Client: The target is POP7, a ribonuclease P/MRP subunit from Saccharomyces cerevisiae.

Target sequence: MALKKNTHNKSTKRVTKHPSLKTLTHKQIHTTIFVKSTTPYVSALKRINKFLDSVHKQGSSYVAVLGMGKAVEKTLALGCHFQDQKNKKIEVYTKTIEVLDEVITEGQADIDMESDVEDDDKETQLKKRAVSGVELRIYV

Starting antibody Fv: VH: QVQLVQSGAEVKKPGASVKVSCKASGYTSTYYLINWVRQAPGQGLEWMGDILRVDGSAQYDKKFQGRVTMTRDTSISTAYMELSRLRSDDTAVYYCARLEIEYYGIGGVMVWGQGTTVTVSS VL: DIQMTQSPSFLSASVGDRVTITCRASQGIYFELAWYQQKPEKAPKRLIYAADDLQSGVPSRFSGSGSGTEFTLTISSLQPEDFATYYCQQESGPPYTFGQGTKLEIK

In silico complex, binder last:
């Protein structure tokens, strides 16, 4: 239960493992790119160009690029690049997706060094949250 | 950390069926693809098909169409591959491989099961 | 179906050598190729996807190149743990076929 600081001595780390992509199909796996805030911009450019070369085989005229949360700015910058420098048709849609967070709660991780907390006392929880972002469509 | 644990070795007679399970233990996402790949003794890898966890849609190599069924039970994080009308040349190690389809699509994390040996002998 | 042909089928090399393995597709597959390593009695491990993108956790001495119909896997300085069988797999369309394998042995 969340209180102000009431989980005394516990440390909680939020680790986002995987966005929930309930609409992806087999074909969409090959035409959809996710951009993380940690994804190097040049790496994302390279990947988008590779996908644009083959997207027609999947029956699509565009590559979808998903940027959620902190990645939104980078995703929009990628869109601007393809629109301005590559003269591509671009569409931008807002998206909200569910993500699963792995929340690790360890008494030993608090490092108060009581050390009476066994490793088996680690608590892992999966929590859903909604994350807003953008879907960028880059047309061939 | 996800591990894939497959069901144990099977010995079958020609004409029988086998159902191999592939259970994810530990944390698991809801967006992944399970591939099934087999390897006959001393031979290379052979892709059999895959199943998308989110909707259960599957696709198979034409070689196995009509004999293979891939399913999953999302409530226990388990995928299944059933191969019917077994022949001696179905003797192989059967692997499941989970591809997380987040971030770069096919470039996601890939985890393999330990393999299940299926022996078909008369 | 797309046939994948690896060469050589066997390769003998010494620790420290630069090793190159080639994979040819029977039709154009753009960049849609993966490389796998398999050690005896073990499941395969994916090293490279999309022709030249290194899988997380794979040492940088592994690299891939190529597009269209011809692809290469390069190990820049062979290490003892690299002796294994290597497979390419096309990711262009089902069935996602593998090459026949290249066994890399200690010289």

Consultant: Every structure and outcome here reflects how a prediction model sees the interface, and none is an experimental measurement.

Client: Numbering each chain sequentially, with binder residues marked VH or VL and target residues unmarked, what does VH S57→Q / VL D53→Y do in the first round?

Consultant: Predicted affinity decreases. Originally VH S57 hydrogen-bonds to H26, and VL D53 forms salt bridges with R47 and K50. The mutant cannot be placed reliably, so its contacts are unknown.

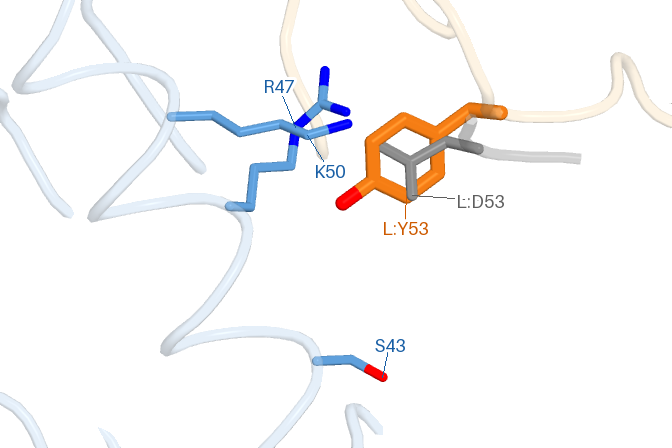
VL D53→Y near S43, R47 and K50, with the old side chain gray, the new one orange and target residues blue. Only one of the repeated predictions is pictured each time, with dashes for its possible hydrogen bonds; the discussion ignores those that don't recur across predictions.

Client: What about VH A58→T / VH I101→L / VL L33→F?

Consultant: The modelled interaction gets stronger, making this the running best. VH T58 grazes H26, VH L101 keeps the packing on I29 but drops L24, and VL residue 33 still has no lasting target contact. These contacts don't explain the gain.

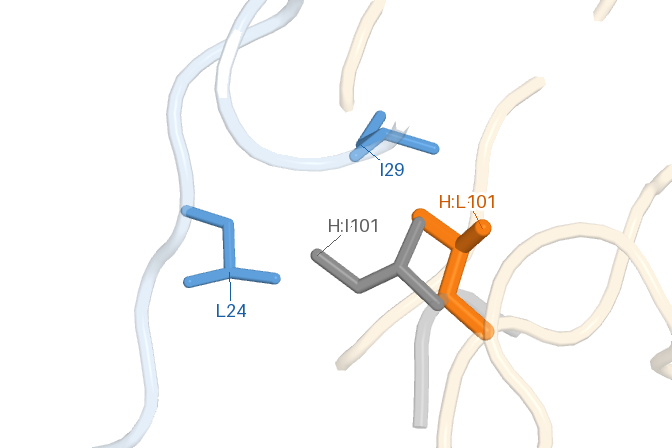
VH I101→L beside L24 and I29.

Client: And VH L33→H / VH V54→Q?

Consultant: That design is far less likely to bind, by the model, and has no trustworthy pose. VH L33 packs against H26 and VH V54 against T23 in the running best, so polar replacements may spoil nonpolar packing.

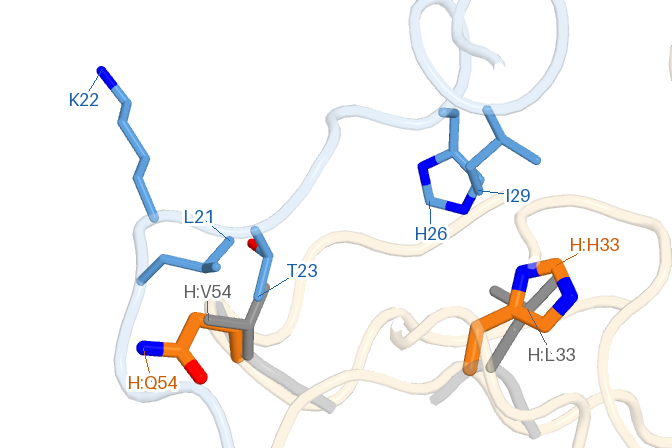
VH L33→H / VH V54→Q around T23, H26 and I29.

Client: How does VH E102→R / VL E32→Y fare?

Consultant: It is inferior by the score, with no dependable placement. Beforehand, VH E102 rests on P19, while VL E32 hydrogen-bonds to S54 and pairs with K57. Removing two acids and adding arginine plausibly suits this lysine-rich surface poorly.

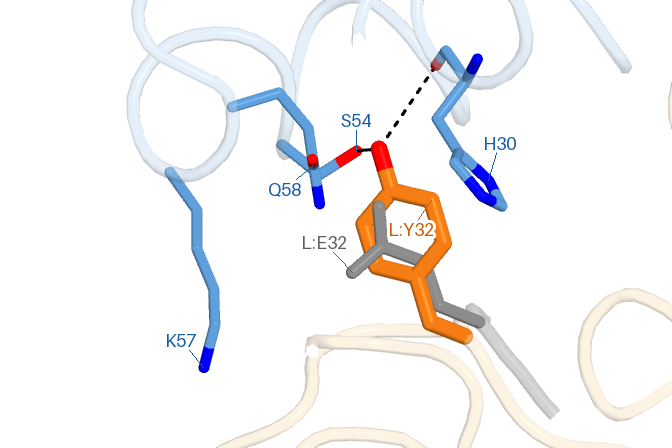
VL E32→Y near H30, S54 and K57.

Client: What happens with VH Y31→N / VH E100→D?

Consultant: Predicted affinity increases greatly, and both mutations carry forward. VH Y31 contacts L24, whereas the smaller VH N31 hydrogen-bonds to S20 and the K22 backbone. VH residue 100 has no stable contact either way, but VH L33 gains I29 and VH L101 regains L24. A compact amide may fit this target loop better, though neither mutation is tested alone.

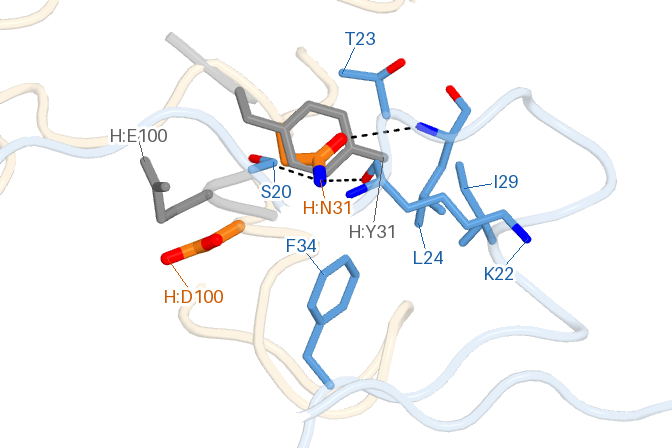
VH Y31→N / VH E100→D with S20, K22 and L24.

Client: Next, VH L101→V / VH Y103→L / VL Y96→H?

Consultant: This is predicted to weaken binding. VH V101 retains L24 and I29, but VH residue 103 moves from K36 to I29, and VL residue 96 loses its faint touch on H30. The pose shifts, and VH E102 loses its bonds to S20 and K36, which may contribute.

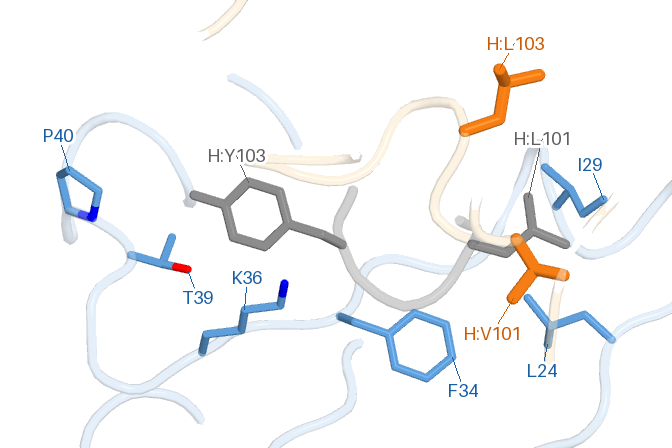
VH L101→V / VH Y103→L among L24, I29 and K36.

Client: What of VH I106→L / VL E91→G?

Consultant: Predicted affinity is about unchanged, so the running best stands. VH residue 106 trades I29 for T39, S43 and R47, while VL residue 91 still only brushes H30. VH Y104 gains packing as VH N31 loses its K22 bond, perhaps an even exchange.

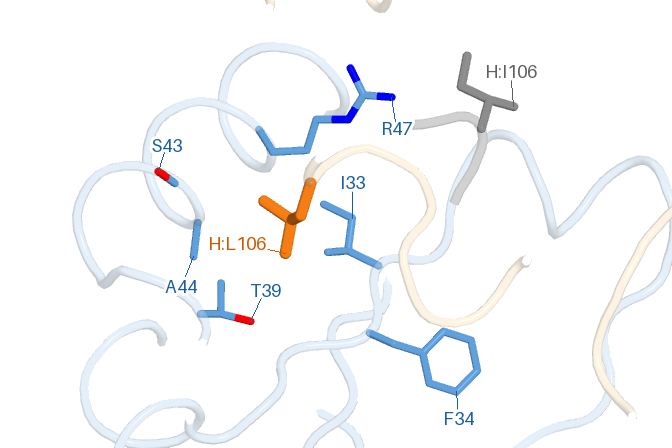
VH I106→L near T39, S43 and R47, with the old binder overlaid on the new pose.

Client: And VH I106→L / VL G93→S?

Consultant: It is slightly superior by the score and becomes the running best. Here VH L106 keeps I29 and adds H30, and VL S93 just reaches K57. The same leucine sits differently in the previous round, so its effect seems to depend on the accompanying mutation.

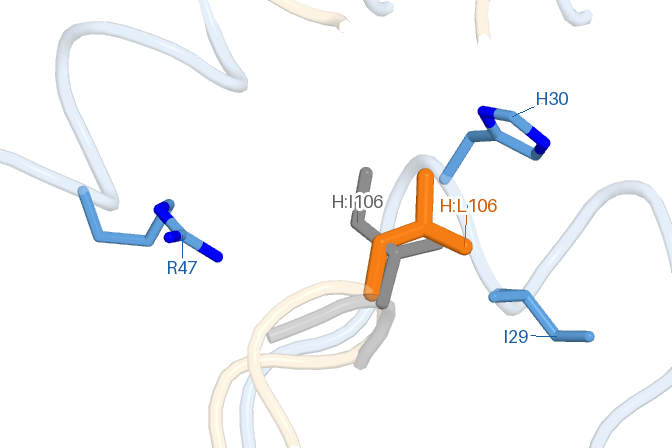
VH I106→L beside I29, H30 and R47.

Client: What does VH N31→D / VH E102→D give?

Consultant: The modelled interaction gets weaker. VH D31 bonds to the backbone of L24 instead of K22. VH E102 engages S20, F34 and K36, but VH D102 only packs on S20. Aspartate keeps the charge yet may lack the reach.

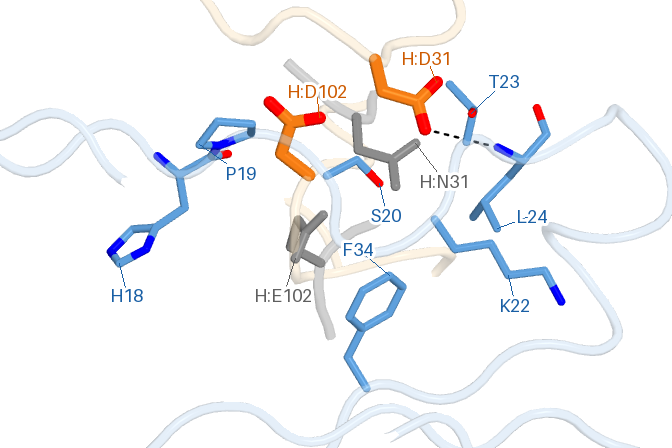
VH N31→D / VH E102→D with S20, K22, L24 and F34.

Client: How about VH D50→Q / VH Y104→R?

Consultant: Predicted affinity decreases sharply, and no reliable pose emerges. VH D50 normally hydrogen-bonds to H26, and VH Y104 lies against I33, T39, S43 and R47. Arginine could be repelled by R47, but either mutation may be responsible.

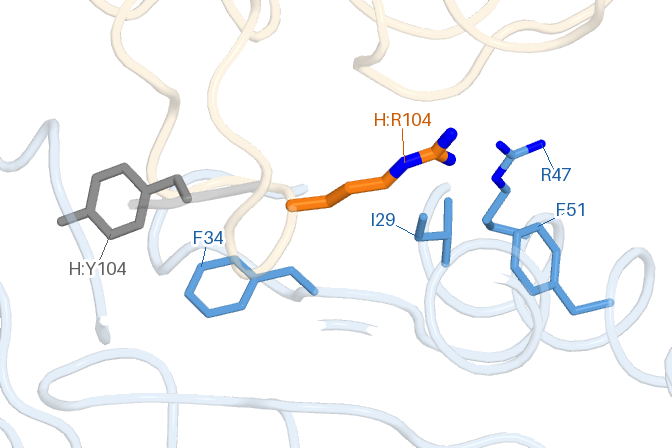
VH Y104→R near F34, R47 and F51, with the old binder overlaid on the new pose.

Client: Then VH G105→S / VL E32→D / VL E91→D?

Consultant: By the model, this is about as likely to bind, and it isn't kept. VH S105 adds packing on I33 and F51 and hydrogen bonds to F34 and R47, and VL D91 engages H30. The shorter VL D32 loses the H30 bond and K57 salt bridge, possibly cancelling those gains.

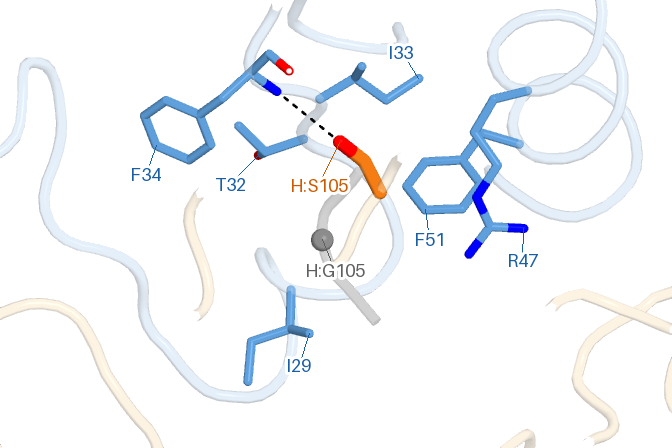
VH G105→S among I33, F34, R47 and F51.

Client: What comes of VH S57→D / VH E102→D / VH L106→P?

Consultant: The combination is predicted to weaken binding. VH D57 gains a hydrogen bond to H26, but VH D102 gives up S20, F34 and K36 for H18, and VH P106 leaves I29 and H30 for F51. Proline's restricted backbone may reshape the binder's CDR-H3 loop.

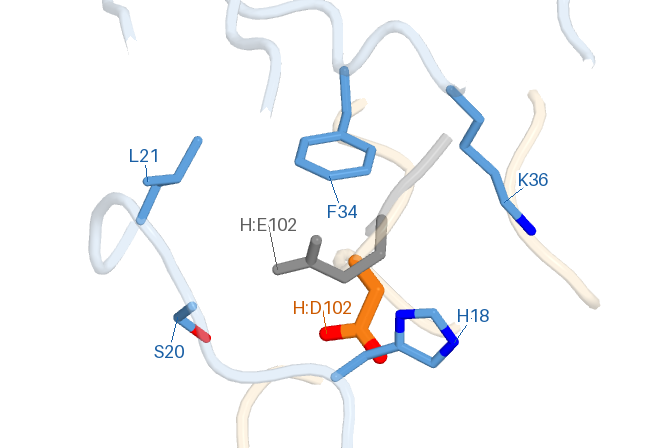
VH E102→D with H18, S20, F34 and K36.

Client: And VH Y104→T / VL D53→Y?

Consultant: The modelled interaction holds roughly level, and neither is adopted. VH T104 abandons the tyrosine's broad patch for M1. VL Y53 replaces salt bridges to K46, R47 and K50 with packing there and hydrogen bonds to the S43 and R47 backbones. Tyrosine may compensate by lying along those long basic side chains.

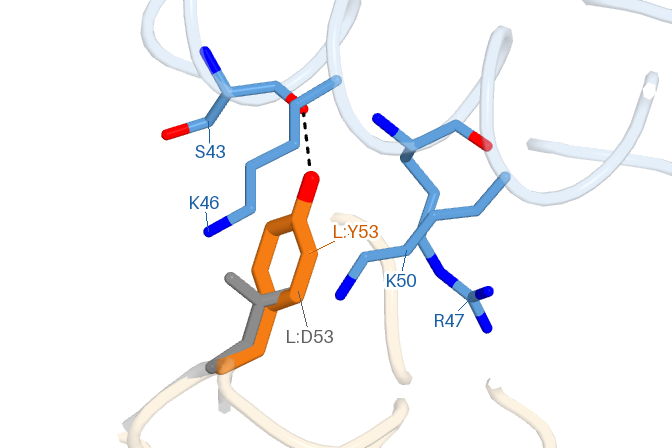
VL D53→Y beside S43, K46, R47 and K50.

Client: What about VH E102→D / VL E32→Q?

Consultant: It roughly ties by the score, leaving the running best in place. VH D102 keeps S20 but loses F34 and K36, and VL Q32 only skims H30 and K57. Both salt bridges are evidently dispensable here, perhaps because VH Y103 gains packing on H18 and L21.

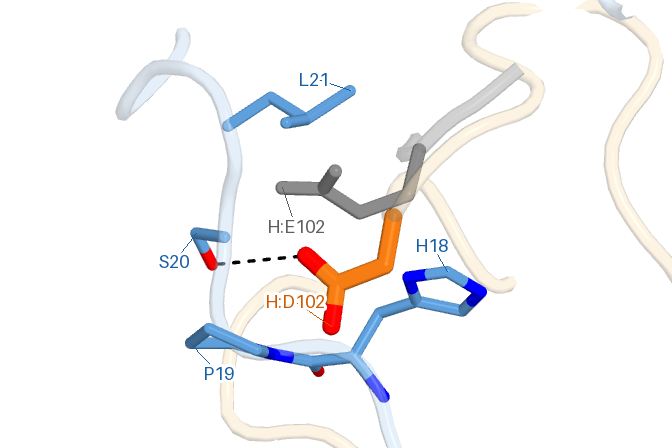
VH E102→D near H18, S20 and L21, with the old binder overlaid on the new pose.

Client: How does VH N31→Q / VH G105→W do?

Consultant: Predicted affinity hardly moves, so neither carries forward. VH Q31 hydrogen-bonds to S20 and the K22 and L24 backbones, and VH W105 reaches K36 and T39. The loss of VH E102's bonds to K36 may offset that.

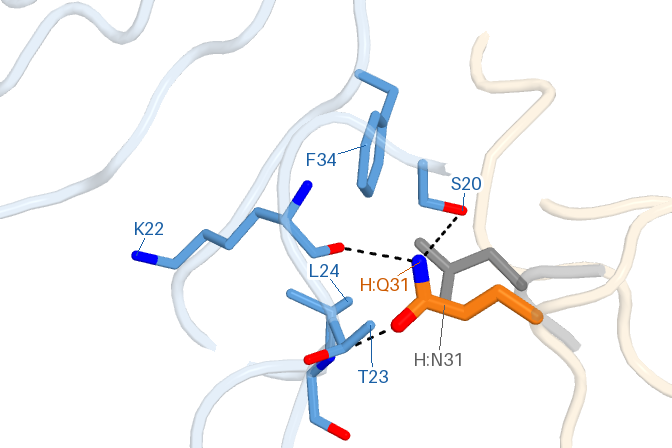
VH N31→Q with S20, K22 and L24.

Client: And VH T30→S / VH D50→L / VH G107→Y?

Consultant: This design is less likely to bind, by the model. VH S30 stays peripheral and VH Y107 gains packing on F51, but the VH L50 side chain cannot hydrogen-bond to H26. That loss may matter, as may VH E102's lost bonds to K36.

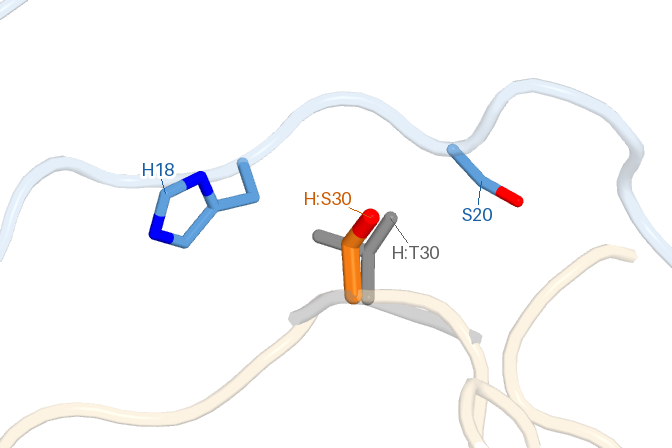
VH T30→S near H18 and S20.

Client: What does VH V54→D / VL E32→D do?

Consultant: The modelled interaction gets slightly weaker. VH D54 still packs on T23, while VL D32 loses the bonds to H30 and K57. VL E32→D is tolerated in another combination, so the cost could come from the new VH charge or from missing compensation.

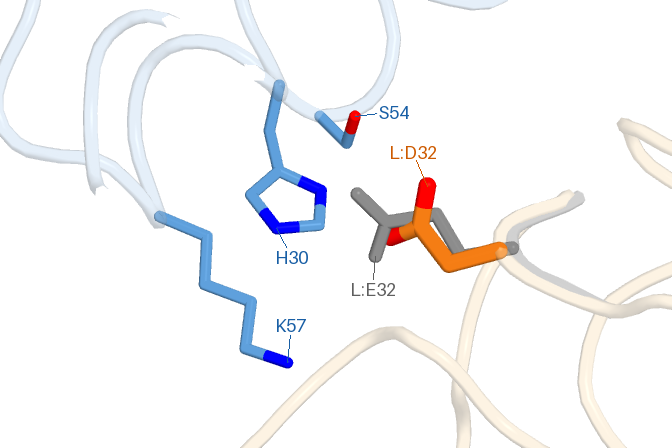
VL E32→D beside H30, S54 and K57.

Client: Which design is best overall?

Consultant: The one from round eight, far superior to the start by the score and with a confidently predicted interface. It carries VH Y31→N / VH A58→T / VH E100→D / VH I101→L / VH I106→L / VL L33→F / VL G93→S.

Final sequence: VH: QVQLVQSGAEVKKPGASVKVSCKASGYTSTNYLINWVRQAPGQGLEWMGDILRVDGSTQYDKKFQGRVTMTRDTSISTAYMELSRLRSDDTAVYYCARLDLEYYGLGGVMVWGQGTTVTVSS VL: DIQMTQSPSFLSASVGDRVTITCRASQGIYFEFAWYQQKPEKAPKRLIYAADDLQSGVPSRFSGSGSGTEFTLTISSLQPEDFATYYCQQESSPPYTFGQGTKLEIK

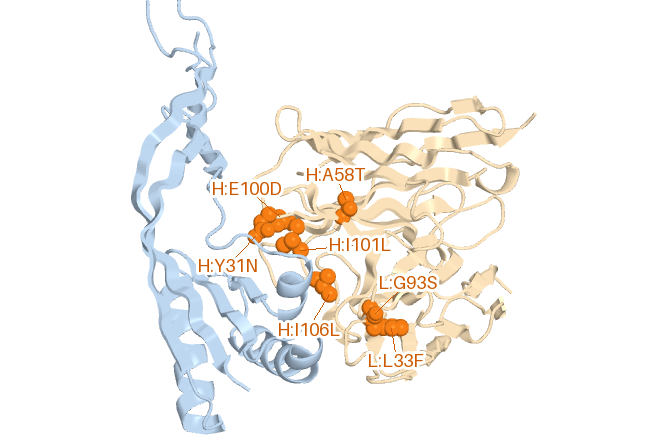
The whole final complex, with the target pale blue, the binder pale orange and side chains that differ from the start as orange spheres.

Client: So what does this target want from a binder?

Consultant: The predictions favor acids facing its basic helix: VL D52 and VL D53 at the patch of K46, R47 and K50, and VL E32 at K57, with aromatic packing from VL Y30 and VL F31. They also favor an amide at VH 31 for the S20 to L24 loop, VH D50 bonded to H26, and VH E102 reaching K36. Nonpolar side chains at VH 33, 52, 54, 101 and 106 cover T23 to H30, and tyrosines at VH 103 and 104 extend the packing.

Some salt bridges appear replaceable when new packing forms. The predictions disfavor replacing VH D50, adding arginine at VH 102 or 104, proline at VH 106, and making VH 33 and 54 polar together, though each warning rests on combined mutations.